# Side-chain changes in a minibinder against a DUF1868 protein

The target was the DUF1868 domain-containing protein from Marseilleviridae.

Target sequence: MMKISQDGIYQPFYGVTVLSKNLDKETFLIEEEIWKSSLSSAFSPLPFESYHMTVFDLVVPENSQTKEKFGNFLSQNRVLLNKIAQECQKEREFVARLKRIYWTKGTLGIELEPCFDRRIRERISKRAGIKDNLGYTFHMTLAYRYKDRVLSEQEIESLKKVIRRVFPSGFAKFERPKLHMFESMREFICCE

Starting binder sequence: NDFDDDDRFRRIDRKLKEIRDGDFPSRRERLRELRRVLRELGIDFTDAQYEALFALNFGDDDR

Predicted structure:
């Protein structure tokens, strides 16, 4: 299943995840900067309202990738998902240190070092029966890539300046972890 | 494209290190100093955000 088309159009992609929404107020400037810059020739910016840090990705079966089948998946797993949400309710809002801007074949984002108790991942892992990736790197995705071209640090410089303005402390602010569902990468709907 | 080269962020990191390494009577006094220093730099976190910053990034010897 593709998250974004070769023309930069976000596609249906269904799932559930535990994430923390970003709380900083000027993040619209980041989205705006990506649209204005040469980066938009290779990346399709996400809406600033969707900016978040994923805490733990839940597995979404490949055979649940229609709206009807996804609805059935949610229904069949209601008790488990409620228990995961209960684990999230034990947590508090937090901040995360900005480490660097990065880009891959798939995404453009900010690597983060969160100031929170990683044991929430272990608790979710045990309840869900999903292996905890101990090497997981926390991040906030800003855009998905749709064109494979070489980028330079010069193309990033104006974005870096905007990010410094939006996060003047060097930390980004996040809600407590919460269970979310999504039907594309553009929007995450809180299940609480 | 690391953020470690930013002068403002380096200044903040230095202050955080000074608070972590400093000699304070209690955890409460160290947290109060953290709050005071960051506020002087124009940074305003909620109590939960200060606690998150303090407990997980500095270590917490007062458990």

All structures and outcomes described here were predicted by computation, and none was measured.

## 1. Variant T46H

In the starting binder, Thr46 lay in the loop before helix 3 and formed a hydrogen bond with target Glu93. Owing to T46H, the complex was predicted to weaken greatly. The variant could not be placed on the target with confidence, so its contacts were unknown. The bulky imidazole ring may have been unable to replace a small hydroxyl group so close to Glu93. The starting sequence remained the working design.

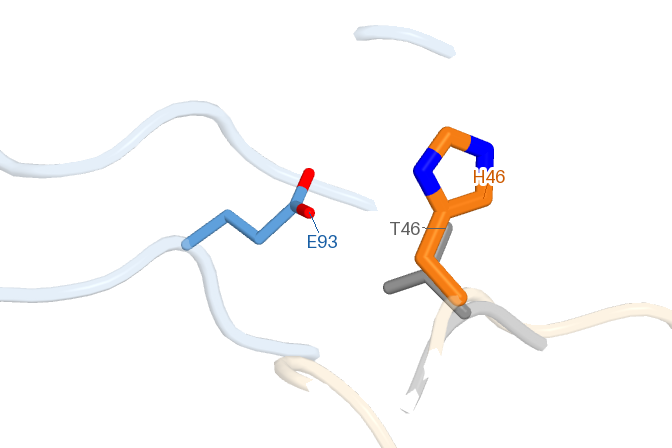
T46H near target Glu93, with the old side chain in gray, the new one in orange and target residues in blue. In every panel, a dashed line is a polar contact in that particular model; only those that persist from model to model count as bonds in the text.

## 2. Variant L56Y

Leu56, in binder helix 3, packed against the target loop residues Cys115 and Phe116. The L56Y variant's predicted affinity for the target increased greatly. Tyrosine kept the contact with Cys115 and, in place of Phe116, reached Glu113, both packing against it and forming a hydrogen bond. A broad ring tipped with a hydroxyl probably suited this partly polar patch, even though binder Leu16 lost contact with target Phe171, and binder Phe45 with target Ser169. This variant became the working design.

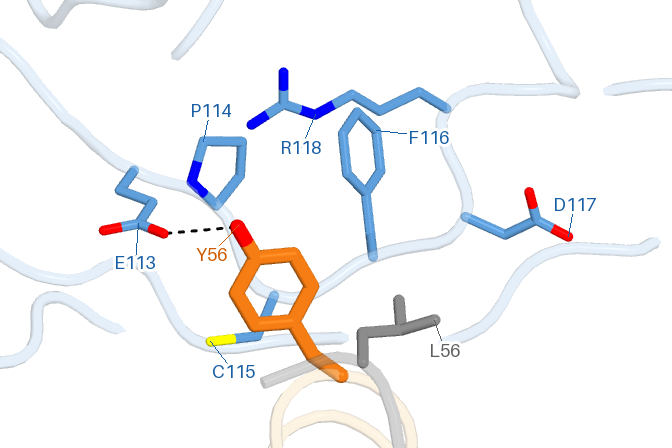
L56Y beside target Glu113, Cys115 and Phe116.

## 3. Variant R8L

Arg8, in binder helix 1, only grazed target Arg164 and Pro168 in the working design. The bottom line on R8L was much poorer predicted binding. Leucine packed against target Ser169, but the binder's N-terminal loop lost a backbone hydrogen bond from Asn1 to target Ile101, along with the salt bridges from Asp2 to target Arg100 and from Asp5 to target Lys160. Arginine may have helped to position this acidic loop despite making little contact of its own, and it was retained.

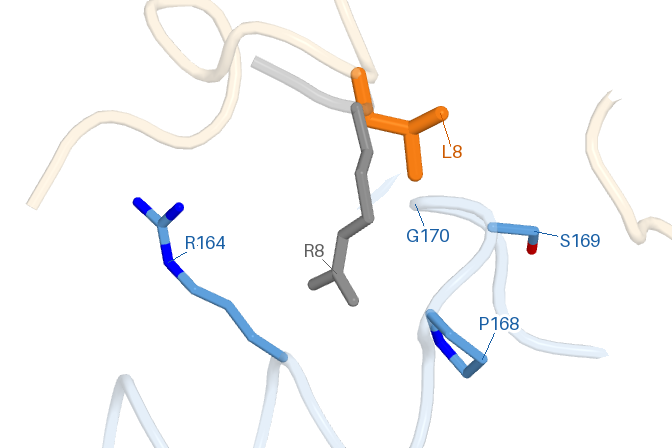
R8L near target Arg164, Pro168 and Ser169.

## 4. Variant E51K

Glu51, in binder helix 3, formed a hydrogen bond through its backbone with target Arg92. With the charge reversal E51K, the modelled complex stayed about as stable as before. Lysine brought a positive charge close to Arg92, which would ordinarily be unfavorable. Both side chains are long and flexible, however, and water may have screened the repulsion. The change was not carried forward.

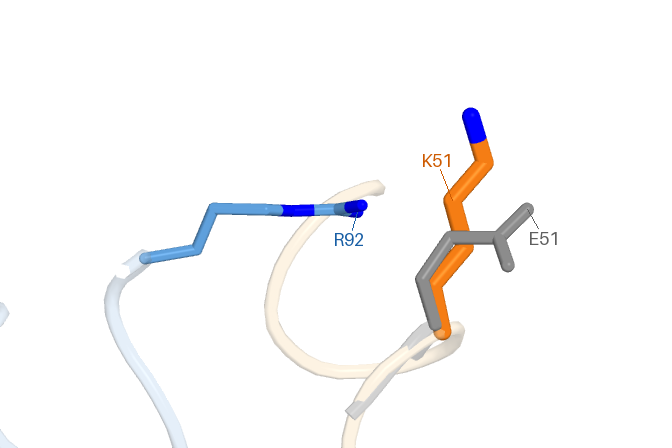
E51K beside target Arg92.

## 5. Variant Y56Q

Binder Tyr56 was hydrogen-bonded to target Glu113 and packed against both Glu113 and Cys115. The Y56Q variant's computed affinity decreased. Glutamine still touched Cys115, as binder Ala52 now did too, but it no longer engaged Glu113. An amide can donate hydrogen bonds, so polarity alone seemed insufficient, and the reach and rigid surface of the ring probably mattered. Tyrosine stayed in the working design.

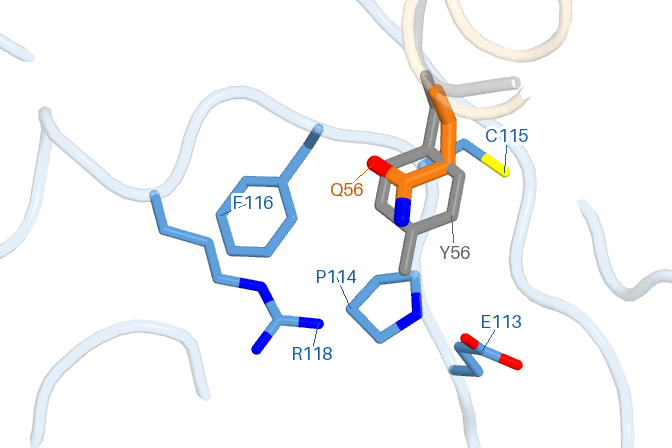
Y56Q with target Glu113, Cys115 and their neighbors.

## 6. Variant D6Q

Asp6, in the binder's N-terminal loop, lay against Arg164 on a target helix and formed a salt bridge with it. For D6Q, the bottom line was poorer predicted binding. The neutral glutamine preserved the packing but could not pair charges with the arginine, a plausible cause of the decline.

The loop also rearranged. Binder Asn1 exchanged its backbone pairing with target Ile101 for contacts with Leu98 and Lys99. Binder Asp2 took over from Phe3 as the backbone partner of Lys99 and lost its salt bridge to target Arg100. Asp6 was kept.

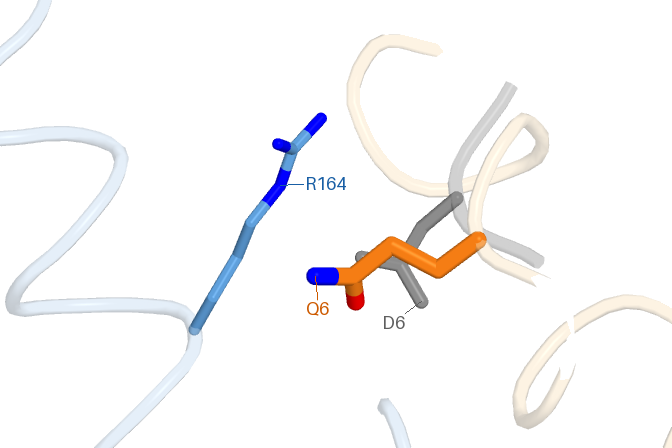
D6Q beside target Arg164.

## 7. Variant F9V

Phe9, in binder helix 1, rested on the target loop at Ser169 and Gly170. Owing to F9V, the complex was predicted to strengthen. The smaller valine made only glancing contact with target Arg97, Pro168, Ser169 and Gly170, while the binder's first three residues rearranged just as they had with D6Q.

Because that rearrangement had now accompanied both a loss and a gain, it could not by itself explain either. Removing the ring may have relieved crowding against the target loop, although the contacts did not establish this. F9V joined L56Y in the working design.

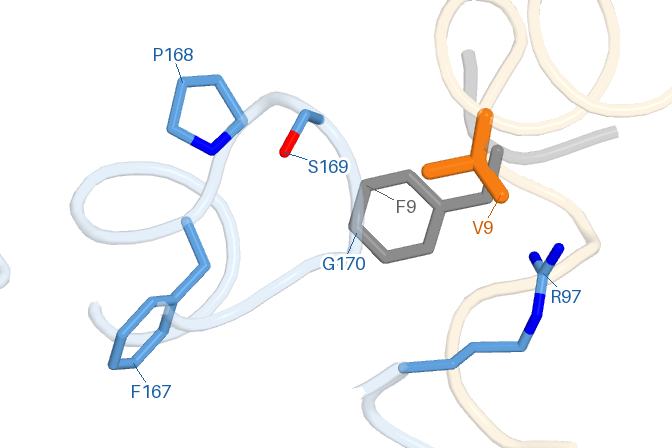
F9V near target Arg97, Pro168, Ser169 and Gly170.

## 8. Variant Q49I

Gln49, in binder helix 3, formed a hydrogen bond with target Glu93 and packed against Glu93, Val95 and Lys173. The Q49I variant's predicted affinity fell sharply. No reliable bound arrangement emerged. Isoleucine has no side-chain hydrogen-bond donor and branches close to the backbone, so it probably fitted poorly where a slender, polar residue had lain against two charged ones. The working design kept Gln49.

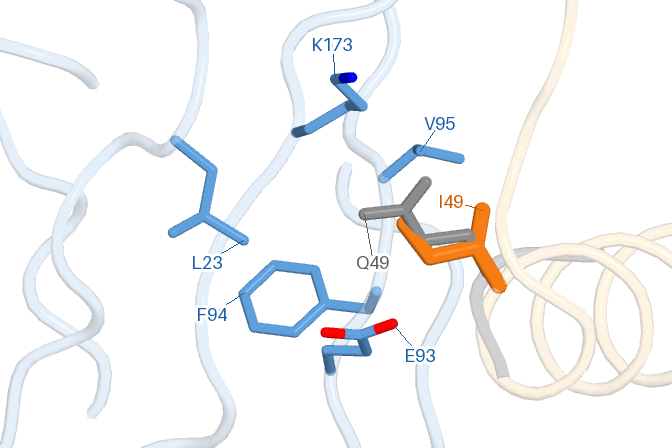
Q49I among target Glu93, Phe94, Val95 and Lys173.

## 9. Variant Y56V

Binder Tyr56 still spanned target Cys115 and Glu113, with a hydrogen bond to the latter. The verdict on Y56V was much poorer predicted binding. Valine touched only Cys115. Like glutamine, it lost Glu113, but it is shorter still and less favorable in a helix, which may explain the larger penalty. Of the four residues examined here, only tyrosine engaged Glu113, and it was retained.

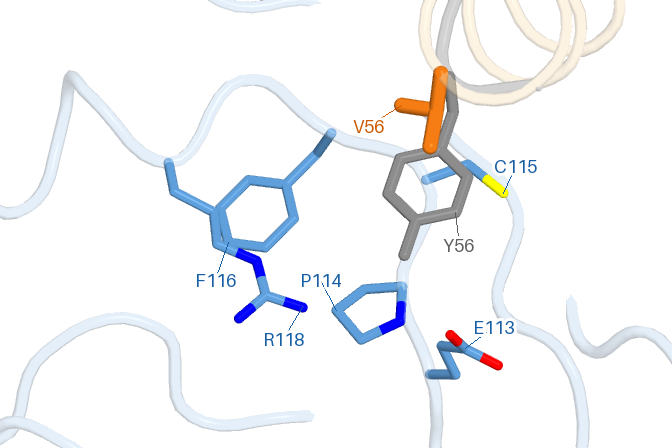
Y56V near target Glu113 and Cys115.

## 10. Variant A55D

Ala55, in binder helix 3, made no persistent contact with the target. As a result of A55D, the modelled complex strengthened. Aspartate formed a salt bridge with target Arg92, and binder Glu51, one helical turn away, formed another with the same arginine. The gain probably came from presenting a pair of carboxylates to this positive charge without sacrificing an existing contact. A55D was added to the working design.

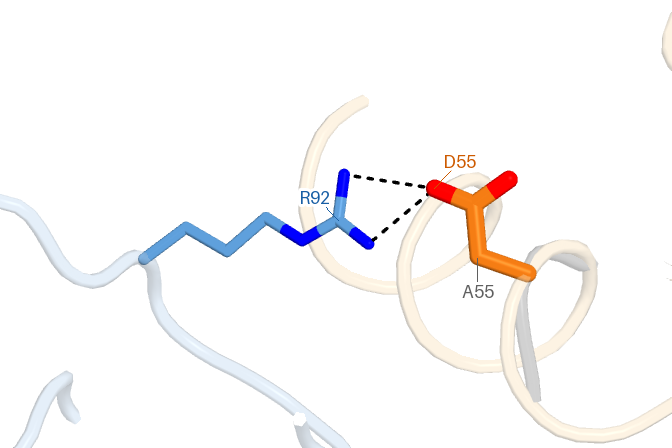
A55D beside target Arg92.

## 11. Variant D55I

The newly introduced binder Asp55 was paired with target Arg92 in a salt bridge. The D55I variant's predicted affinity decreased. Isoleucine merely brushed the arginine and offered it no opposite charge. Aspartate had now outperformed both a small and a large nonpolar residue, suggesting that this position rewarded charge rather than bulk. It remained in place.

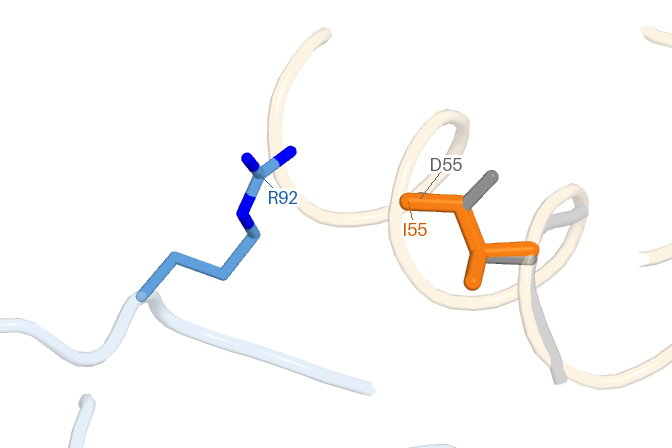
D55I near target Arg92.

## 12. Variant T46S

In the working design, binder Thr46 both packed against target Glu93 and formed a hydrogen bond with it. The bottom line on T46S was that predicted binding was essentially unaffected. Serine preserved the hydrogen bond, although neither it nor binder Ala48 now packed against Glu93. Taken with T46H, this suggested that a small hydroxyl-bearing side chain was the useful feature and that threonine's methyl group was dispensable. With no clear gain, Thr46 was kept.

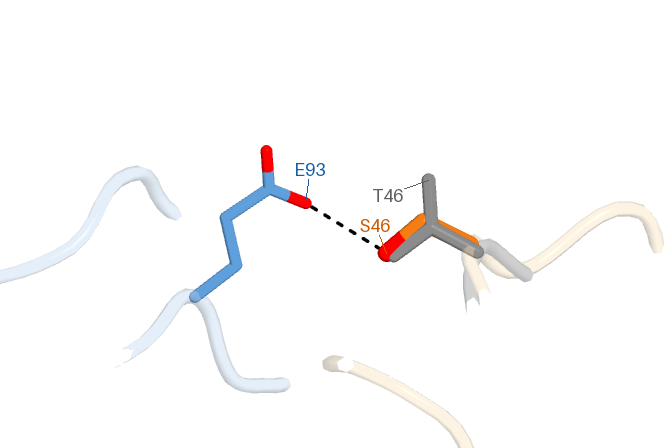
T46S beside target Glu93.

## 13. Variant Q49I

The Q49I change was examined again, now with Asp55 in the binder. Gln49 retained its hydrogen bond to target Glu93 and packed against Phe94 as well as Glu93, Val95 and Lys173. Owing to Q49I, the complex was predicted to weaken severely. Once more, the binder's position on the target was uncertain. The added salt bridges to target Arg92 apparently could not compensate for losing glutamine, and the working design was unchanged.

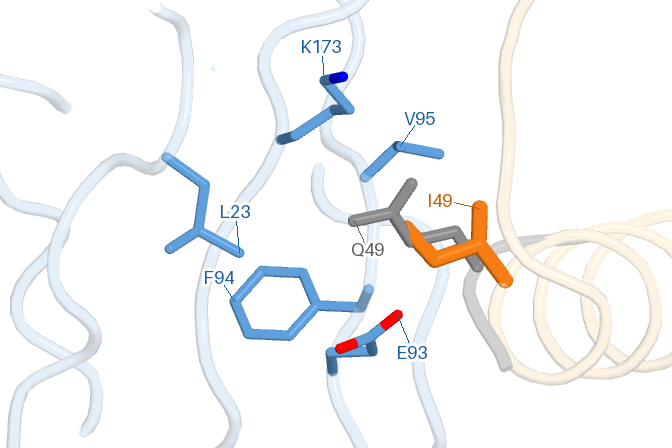
Q49I in the Asp55 background, with target Glu93, Phe94, Val95 and Lys173.

## 14. Variant F45Y

Phe45, in the binder loop before helix 3, packed against Val95, Phe171 and Lys173 on the target's strands. The F45Y variant's computed affinity decreased. Tyrosine kept the contacts with Val95 and Lys173 but lost Phe171. Unlike the hydroxyl of Tyr56, this one found no hydrogen-bond partner on the target, and it may have displaced the ring from a largely nonpolar surface. Phe45 was retained.

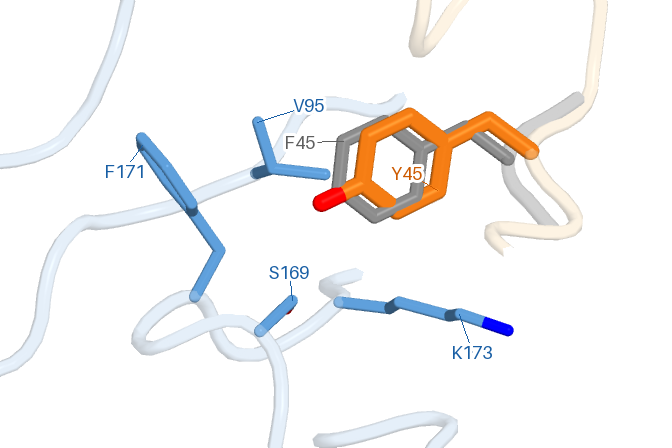
F45Y against target Val95, Phe171 and Lys173.

## 15. Variant Q49N

Binder Gln49 was hydrogen-bonded to target Glu93 and lay against Glu93, Phe94, Val95 and Lys173. The Q49N change shortened it by one methylene group while keeping the amide, and the bottom line was much poorer predicted binding. Asparagine packed only against Val95 and lost the hydrogen bond. Together with Q49I, this suggested that the site required both a polar tip and enough length to deliver it. The change was not adopted.

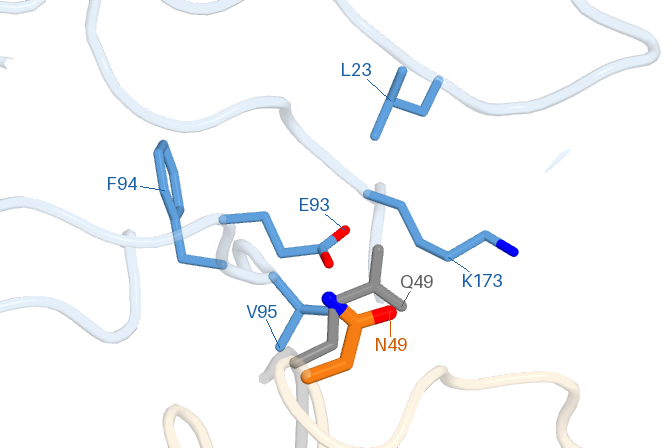
Q49N among target Glu93, Phe94, Val95 and Lys173.

## The final design

The best design overall was F9V+A55D+L56Y. Its interface was modelled with confidence, and it was predicted to bind far better than the starting binder.

Final binder sequence: NDFDDDDRVRRIDRKLKEIRDGDFPSRRERLRELRRVLRELGIDFTDAQYEALFDYNFGDDDR

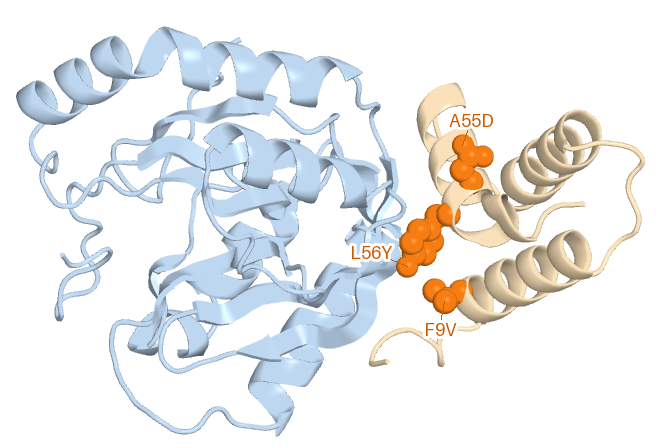
The final complex, with the target in pale blue, the binder in pale orange and the side chains that differ from the start as orange spheres.

## What the predictions favored against this target

Binder helix 3 and the loop before it carried much of the interface. The predictions favored glutamine at position 49 and a small hydroxyl-bearing residue at 46, both hydrogen-bonded to target Glu93. They also favored phenylalanine at 45 against target Val95 and Phe171, aspartate at 55 facing target Arg92, and tyrosine at 56 reaching target Glu113. Position 51 tolerated a charge reversal, although this was examined only before Glu51 formed its salt bridge.

At the binder's other end, Phe3 packed between a target strand and helix, touching Leu98 and Ile163, but it was never varied. Nearby, the predictions preferred aspartate at 6, arginine at 8 and valine over phenylalanine at 9. Neither Asp6 nor Val9 made a steady target contact in the final model, so a position could matter without an obvious partner.

The changes to avoid, according to the predictions, were those that shortened the side chain at 49 or 56, made position 49 or 8 nonpolar, removed the negative charge at 6 or 55, placed histidine at 46 or added a hydroxyl to the ring at 45.